User: The target is a putative minor capsid protein from Lacticaseibacillus.

Target sequence: MSVIQPDRAWLNDTVTVERFLGEGDYNKPTYDKAITLAPVRVDLTKDFSGVGANRTIVANATVFLFAAYTAGYPDAIDDSWLQARLTFNDHQYKVVDWSSHEEPDSSAPFSIELKVI

Starting antibody Fv, with VH and VL each numbered sequentially: VH: EVQLVESGGDLVKPGGSLKLSCAASGFTFSEYFMSWVRQTPDKRLEWVATINKSGRYKYYPDTVKGRFTISRDNAKNTLYLQMSSLKSEDTAMYYCTRNILDEYNWPGGMDYWGQGTSVTVSS VL: NIMMTQSPSSLAVSAGEKVTMNCKSSQSLFHIAFKKDALAWYQQKPGQSPKLLIYWASTRHSGVPDRFTGSGSGTDFTLTISSVQTEDLAVYYCHQYLSNLDNTFGGGTKLEIK

Backbone model:
Amino acid sequence: MSVIQPDRAWLNDTVTVERFLGEGDYNKPTYDKAITLAPVRVDLTKDFSGVGANRTIVANATVFLFAAYTAGYPDAIDDSWLQARLTFNDHQYKVVDWSSHEEPDSSAPFSIELKVI
Amino acid sequence: EVQLVESGGDLVKPGGSLKLSCAASGFTFSEYFMSWVRQTPDKRLEWVATINKSGRYKYYPDTVKGRFTISRDNAKNTLYLQMSSLKSEDTAMYYCTRNILDEYNWPGGMDYWGQGTSVTVSS
Amino acid sequence: NIMMTQSPSSLAVSAGEKVTMNCKSSQSLFHIAFKKDALAWYQQKPGQSPKLLIYWASTRHSGVPDRFTGSGSGTDFTLTISSVQTEDLAVYYCHQYLSNLDNTFGGGTKLEIK
């Protein structure tokens, strides 16, 4: 079964990510050194949970990473990426969720989605 | 001093299988992407496979995908190439290579090459 | 796949002369993370394994003499040897590594010393 990669031209964005290390003095967040991820795709479409009047914003954007293209692609992703500070076009976001495709022998490429607010 | 020593090359018939090994020393093996590159009898260089630091992500050209498997054992500092369904066009000198360690966790150029192990596929 | 074309296929020069050889890719090699072109040059002397000379188009690898210079960008790249030495007898290969899906090498340029 062949893996289908997105066209590289679809990935035109650069982001930086700083992992959250905890709160320092006066409960200010502290972060690890920034990692550049490029090329990526940033989708600024907001995600919602629920329907109608009960819906809430789950994410303001989704960032797509692909192992075949993205420099900085992590060797492993886990919950240590939650609360990370993500910067795109000089705007800062917080990573609130992640998902990855890691299974061998799948038709889907190795990839990570980051949901940010 | 960085050393990469390949072994396991042999004469095999078409359709056969072979496993190559590469013993690494002189550097922290688990911190580098590693690759296999082959040199065919006409002296062309062809990339065969790349593996990331943990061994989780593996990359192949279409010419070998599904027939070759790259793997690593970081506890033994050893890189492997399992080859199956071998064809005459797989005849080459197979080099173990280390990808240069660059920022952004990305496999760059290949800064160290072993001496190679010869694979011949013929009837 | 990104195709890599080297020219000339061979050349012969006298020691001390300047040598230029070319590598052309079928697509831009510019990597937006590194802001550099993903191209390397290798030297393979007779009976030896390839040795890295240049990476990211123009960065000299450690221990490589100053006479070796990589230049160019986008799709057109050049390796220059400013004053060829007798030990520079080799085949020279270019290599693109823009994505993990594809690593391609040029066909090589054979340098002979008269």

Every structure and outcome here is computed, and none rests on a binding measurement.

What does VL L101I do in the first round?

Model: It comes out ahead in the prediction and becomes the working design. In CDR-L3, isoleucine lies against target Q5, A68 and Y69, just as leucine does. The contacts don't explain the gain, though a side chain that branches nearer the backbone may fit this spot more snugly.

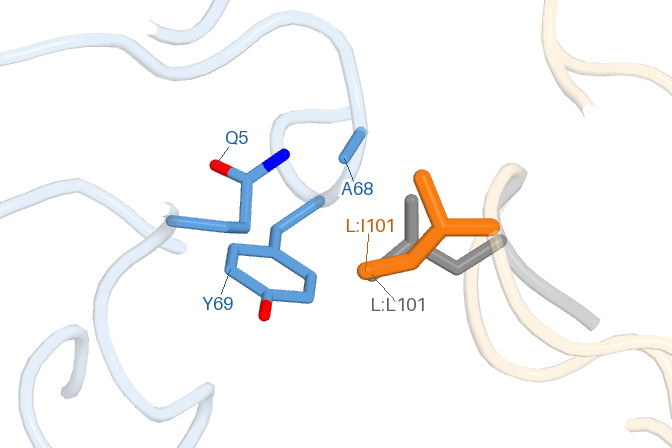
VL L101I beside target Q5, A68 and Y69, with the old side chain gray, the new one orange and target residues blue. Throughout, dashed lines are the polar contacts of just the one model drawn; a bond that most other predictions lack is treated as absent in the text.

User: What about VH N52D/Y57W/N105M with VL H31Y?

Model: That set comes out far behind, with no reliably placed complex. In the working design, VH N105 hydrogen-bonds to target D75 and the Y73 backbone, which methionine's side chain cannot reproduce. VH N52D also puts a negative charge near D75. Either could hurt, but the substitutions aren't tested separately.

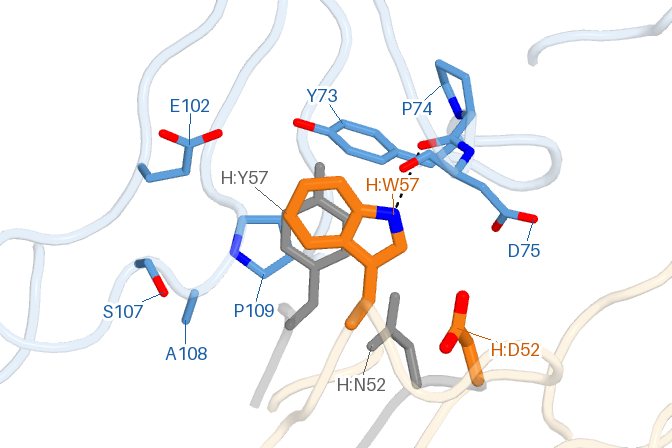
VH Y57W and N52D near target Y73, D75 and E102.

User: And VH N52K/Y59N with VL H31T/I101L?

Model: The prediction puts it far behind and finds no convincing binding mode. VL I101L undoes the earlier gain, while the other replaced residues only graze the target: VH N52 at D75, VH Y59 at A67 and A68, and VL H31 around A38 and Y69. Such light contacts don't reveal the cause.

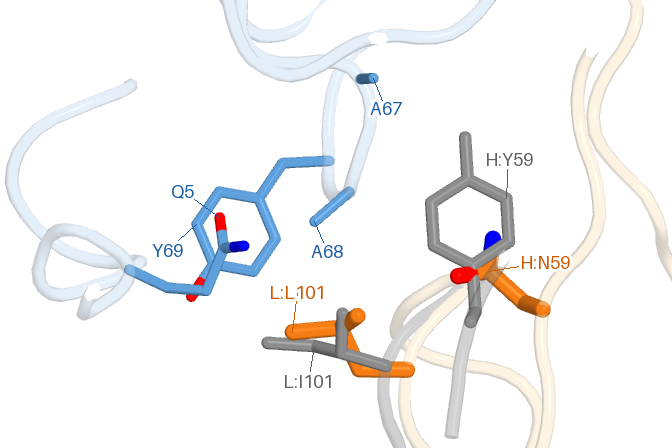
VL I101L and VH Y59N with target Q5, A67, A68 and Y69.

User: How does VH Y104N with VL A33L/I101L/N103Q fare?

Model: It falls far behind, and its placement is uncertain. Beforehand, VH Y104 rests on target T36 and A71, VL A33 meets A38, and VL N103 has no consistent contact. Leucine might be too bulky for the alanine's place, but that is a guess among simultaneous changes.

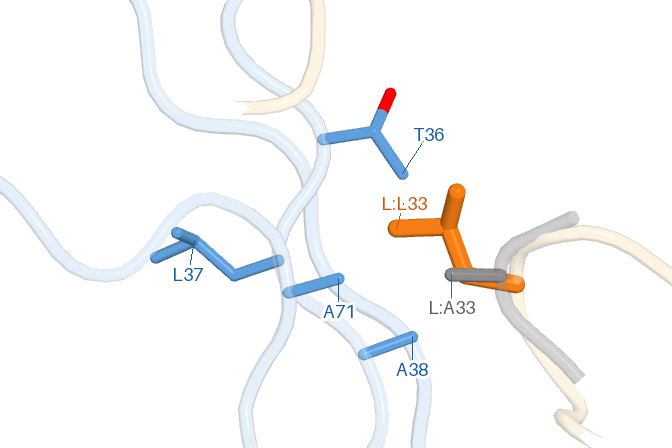
VL A33L near target T36, L37, A38 and A71.

User: What happens with VH K53R alone?

Model: It comes out level, so it isn't kept. This CDR-H2 lysine has no lasting contact, whereas arginine forms a salt bridge with target D75, and VH R56 gains one with E102. Exposed charge pairs may barely repay the cost of shedding water.

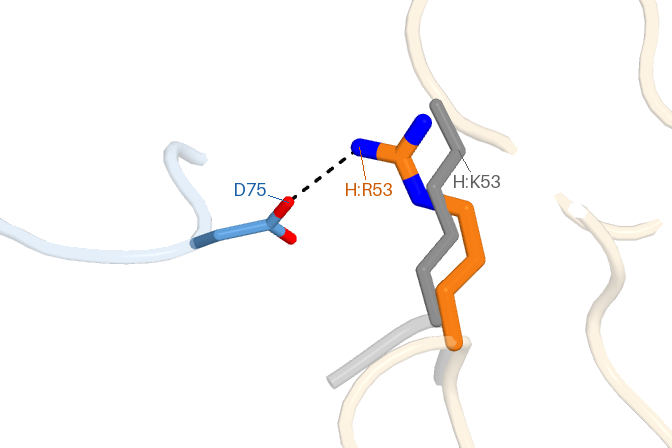
VH K53R beside target D75.

User: And VL L98I?

Model: The prediction is essentially unchanged, and L98 stays. Either CDR-L3 side chain leans on target R8, and an added backbone hydrogen bond from VL S28 to R8 brings no clear benefit. The position seems to accept both shapes.

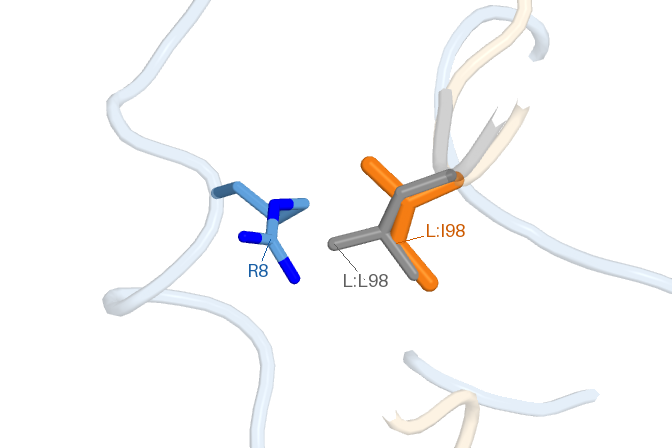
VL L98I next to target R8.

User: What does VH W106Y do?

Model: It comes out behind. Tryptophan in CDR-H3 covers target Y69, T70 and A71, while tyrosine keeps only A71. The smaller ring probably leaves too much of this loop uncovered, even though VH R56 gains a salt bridge with E102.

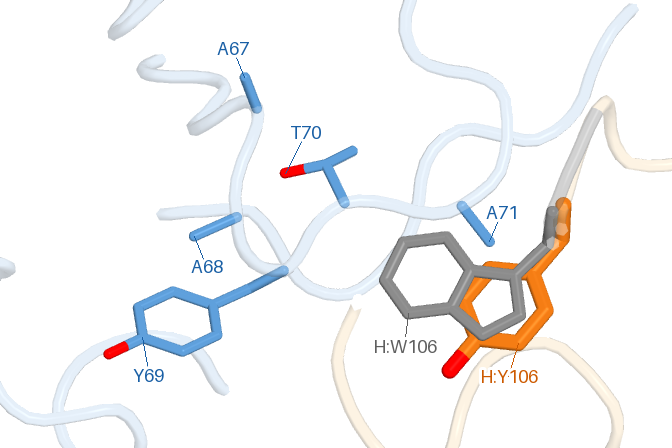
VH W106Y along target residues A67 to A71.

User: Next is VH Y59W/Y104W with VL A33Y/S99L.

Model: This lands far behind, without a trustworthy model of the complex. Every substitution adds bulk, including where the small VL A33 and S99 sit against target A38 and Y69. Crowding is plausible, though it can't be pinned on one position.

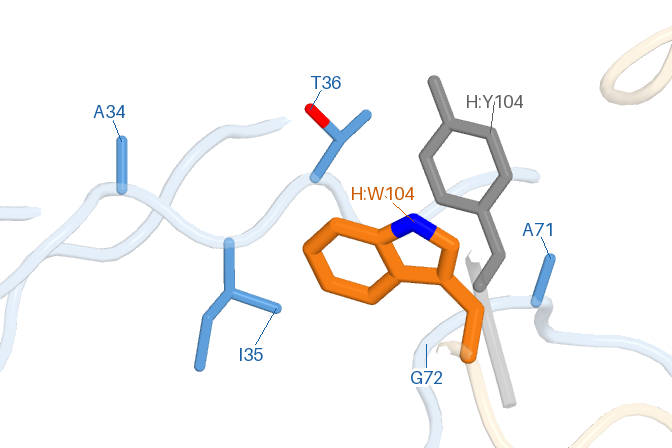
VH Y104W near target T36, A71 and G72.

User: What about VH Y104W with VL H31W/N100V/I101F?

Model: The prediction leaves it far behind, with no settled orientation. VL N100 normally hydrogen-bonds to the backbone of target A67 and A68. Valine has no polar side chain to contribute there, and the larger aromatic rings may crowd the interface. Their separate effects are unknown.

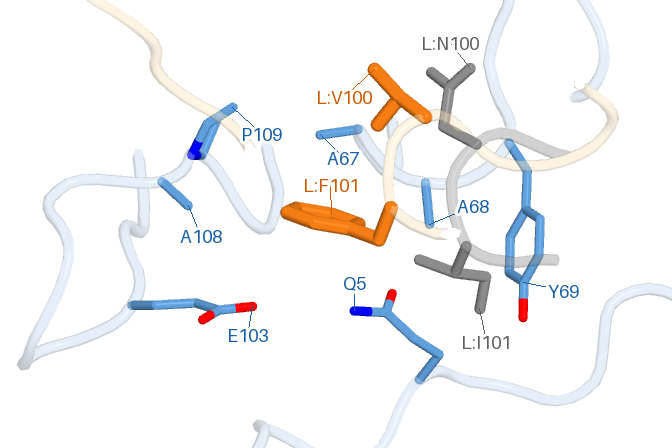
VL I101F and N100V near target Q5, A67, A68 and Y69.

User: How does VH R56E come out?

Model: Behind the working design. The CDR-H2 arginine donates a hydrogen bond to the backbone of target D75, whereas glutamate only brushes D75 and P109. Losing the donor and bringing negative charge toward D75 and E102 probably both count against it.

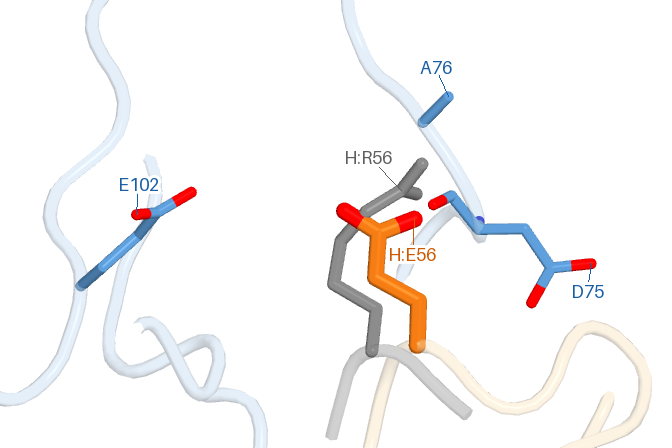
VH R56E with target D75, A76 and E102.

User: And VH Y104R/N105Y with VL I32D/S99G?

Model: That combination finishes far behind, and no dependable interface emerges. It replaces VH N105, the partner of target Y73 and D75, and puts a charge where VL I32 nestles against N12, A38 and P39. Both are plausible liabilities, but neither is isolated.

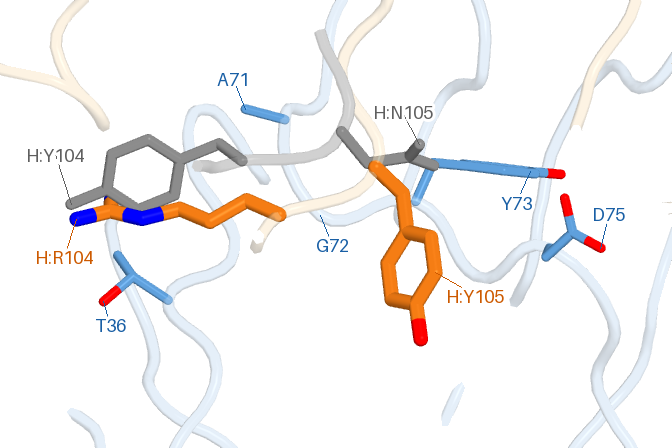
VH Y104R and N105Y near target T36, A71, Y73 and D75.

User: What does VL I32H do by itself?

Model: It drops far behind in the prediction, which can no longer place the antibody with confidence. Here a single CDR-L1 substitution is responsible. The patch around target N12, A38 and P39 apparently suits an aliphatic side chain much better than a flat, polar ring.

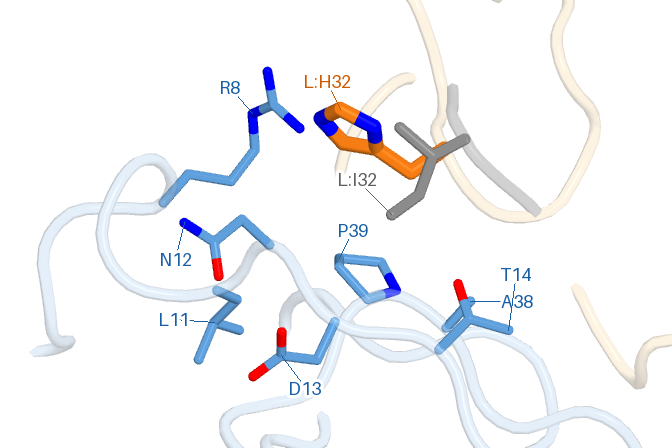
VL I32H near target N12, D13, A38 and P39.

User: What about VH Y59K?

Model: It comes out behind. Tyrosine skims target A67 and A68, while lysine makes a salt bridge with E103. VH Y57 trades its contacts with Y73 and D75 for a hydrogen bond to the A67 backbone, and VH D62 bonds to target S2. The region seems to rearrange, but the contacts give no clear reason for the loss.

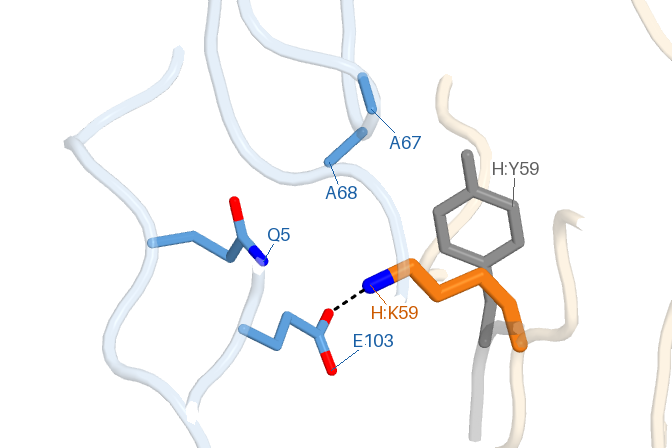
VH Y59K with target Q5, A67, A68 and E103.

User: And VH Y57G?

Model: Glycine comes out ahead and joins the working design. The ring's contacts with target Y73 and D75 disappear, and glycine merely grazes P109, but neighbouring VH R56 now settles against P109. Extra room or flexibility may let CDR-H2 sit better, so a side chain in contact isn't necessarily helping.

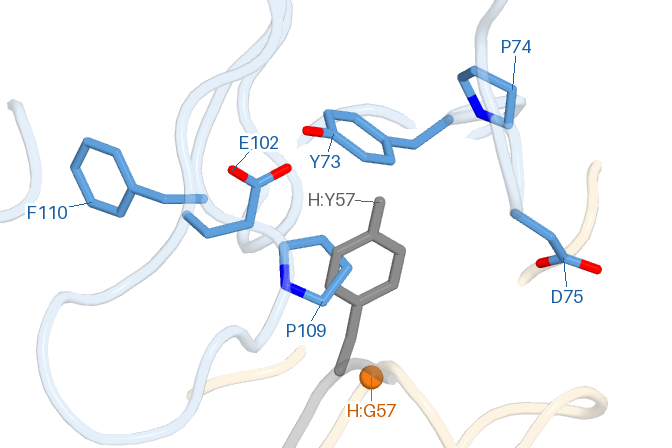
VH Y57G near target Y73, D75, E102 and P109.

User: What happens with VH N52R/K53R/Y104N and VL I32L?

Model: The prediction puts this set ahead, and it is carried forward. VH R52 hydrogen-bonds to the backbone of target Y73, and VH R53 lies against D75, although VH R56 loses its bond to the D75 backbone. VH N104 keeps tyrosine's contacts with T36 and A71 and the backbone pairing with G72, and adds a hydrogen bond to the T36 backbone. VL L32 holds on to N12 and P39, exchanging A38 for D13.

No one substitution can take the credit. VH K53R was level on its own earlier, and VH Y104N appeared in a set that fell far behind, so a group's result says little about each member.

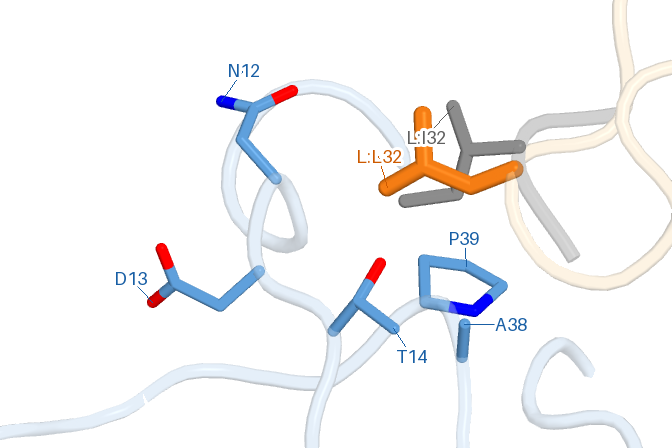
VL I32L beside target N12, D13, A38 and P39.

User: Which design is best overall?

Model: This last one, carrying VH N52R/K53R/Y57G/Y104N and VL I32L/L101I. It comes out far ahead of the start, with a confidently predicted interface.

Final sequence: VH: EVQLVESGGDLVKPGGSLKLSCAASGFTFSEYFMSWVRQTPDKRLEWVATIRRSGRGKYYPDTVKGRFTISRDNAKNTLYLQMSSLKSEDTAMYYCTRNILDENNWPGGMDYWGQGTSVTVSS VL: NIMMTQSPSSLAVSAGEKVTMNCKSSQSLFHLAFKKDALAWYQQKPGQSPKLLIYWASTRHSGVPDRFTGSGSGTDFTLTISSVQTEDLAVYYCHQYLSNIDNTFGGGTKLEIK

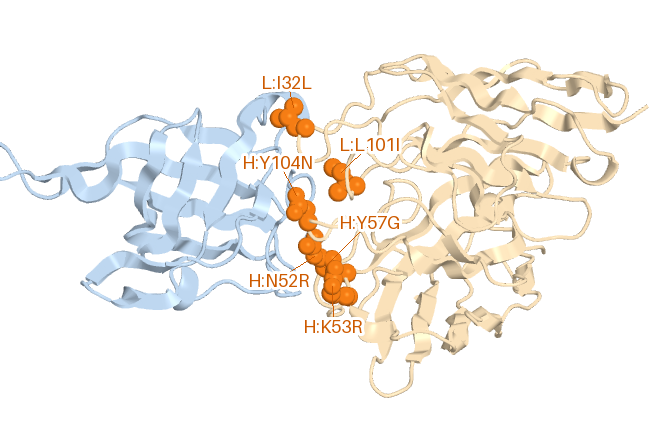
The whole final complex, with the target pale blue, the binder pale orange and side chains that differ from the start as orange spheres.

User: What does this target want from a binder?

Model: The predictions favor close coverage of the target loop from A67 to D75. That means a broad tryptophan at VH 106, with asparagines at VH 104, VH 105 and VL 100 hydrogen-bonding to exposed target backbone, though the asparagines' individual contributions are untested. Aliphatic side chains suit the flanking patches: isoleucine or leucine at VL 32 and VL 98, and isoleucine at VL 101.

Near the acidic D75 and E102, the predictions favor arginine in CDR-H2, most clearly at VH 56, beside a glycine at VH 57. They disfavor glutamate at VH 56, lysine at VH 59, tyrosine at VH 106 and especially histidine at VL 32. Adding bulk at several closely fitting positions at once fares badly too, and a new salt bridge alone is no reason to expect tighter binding.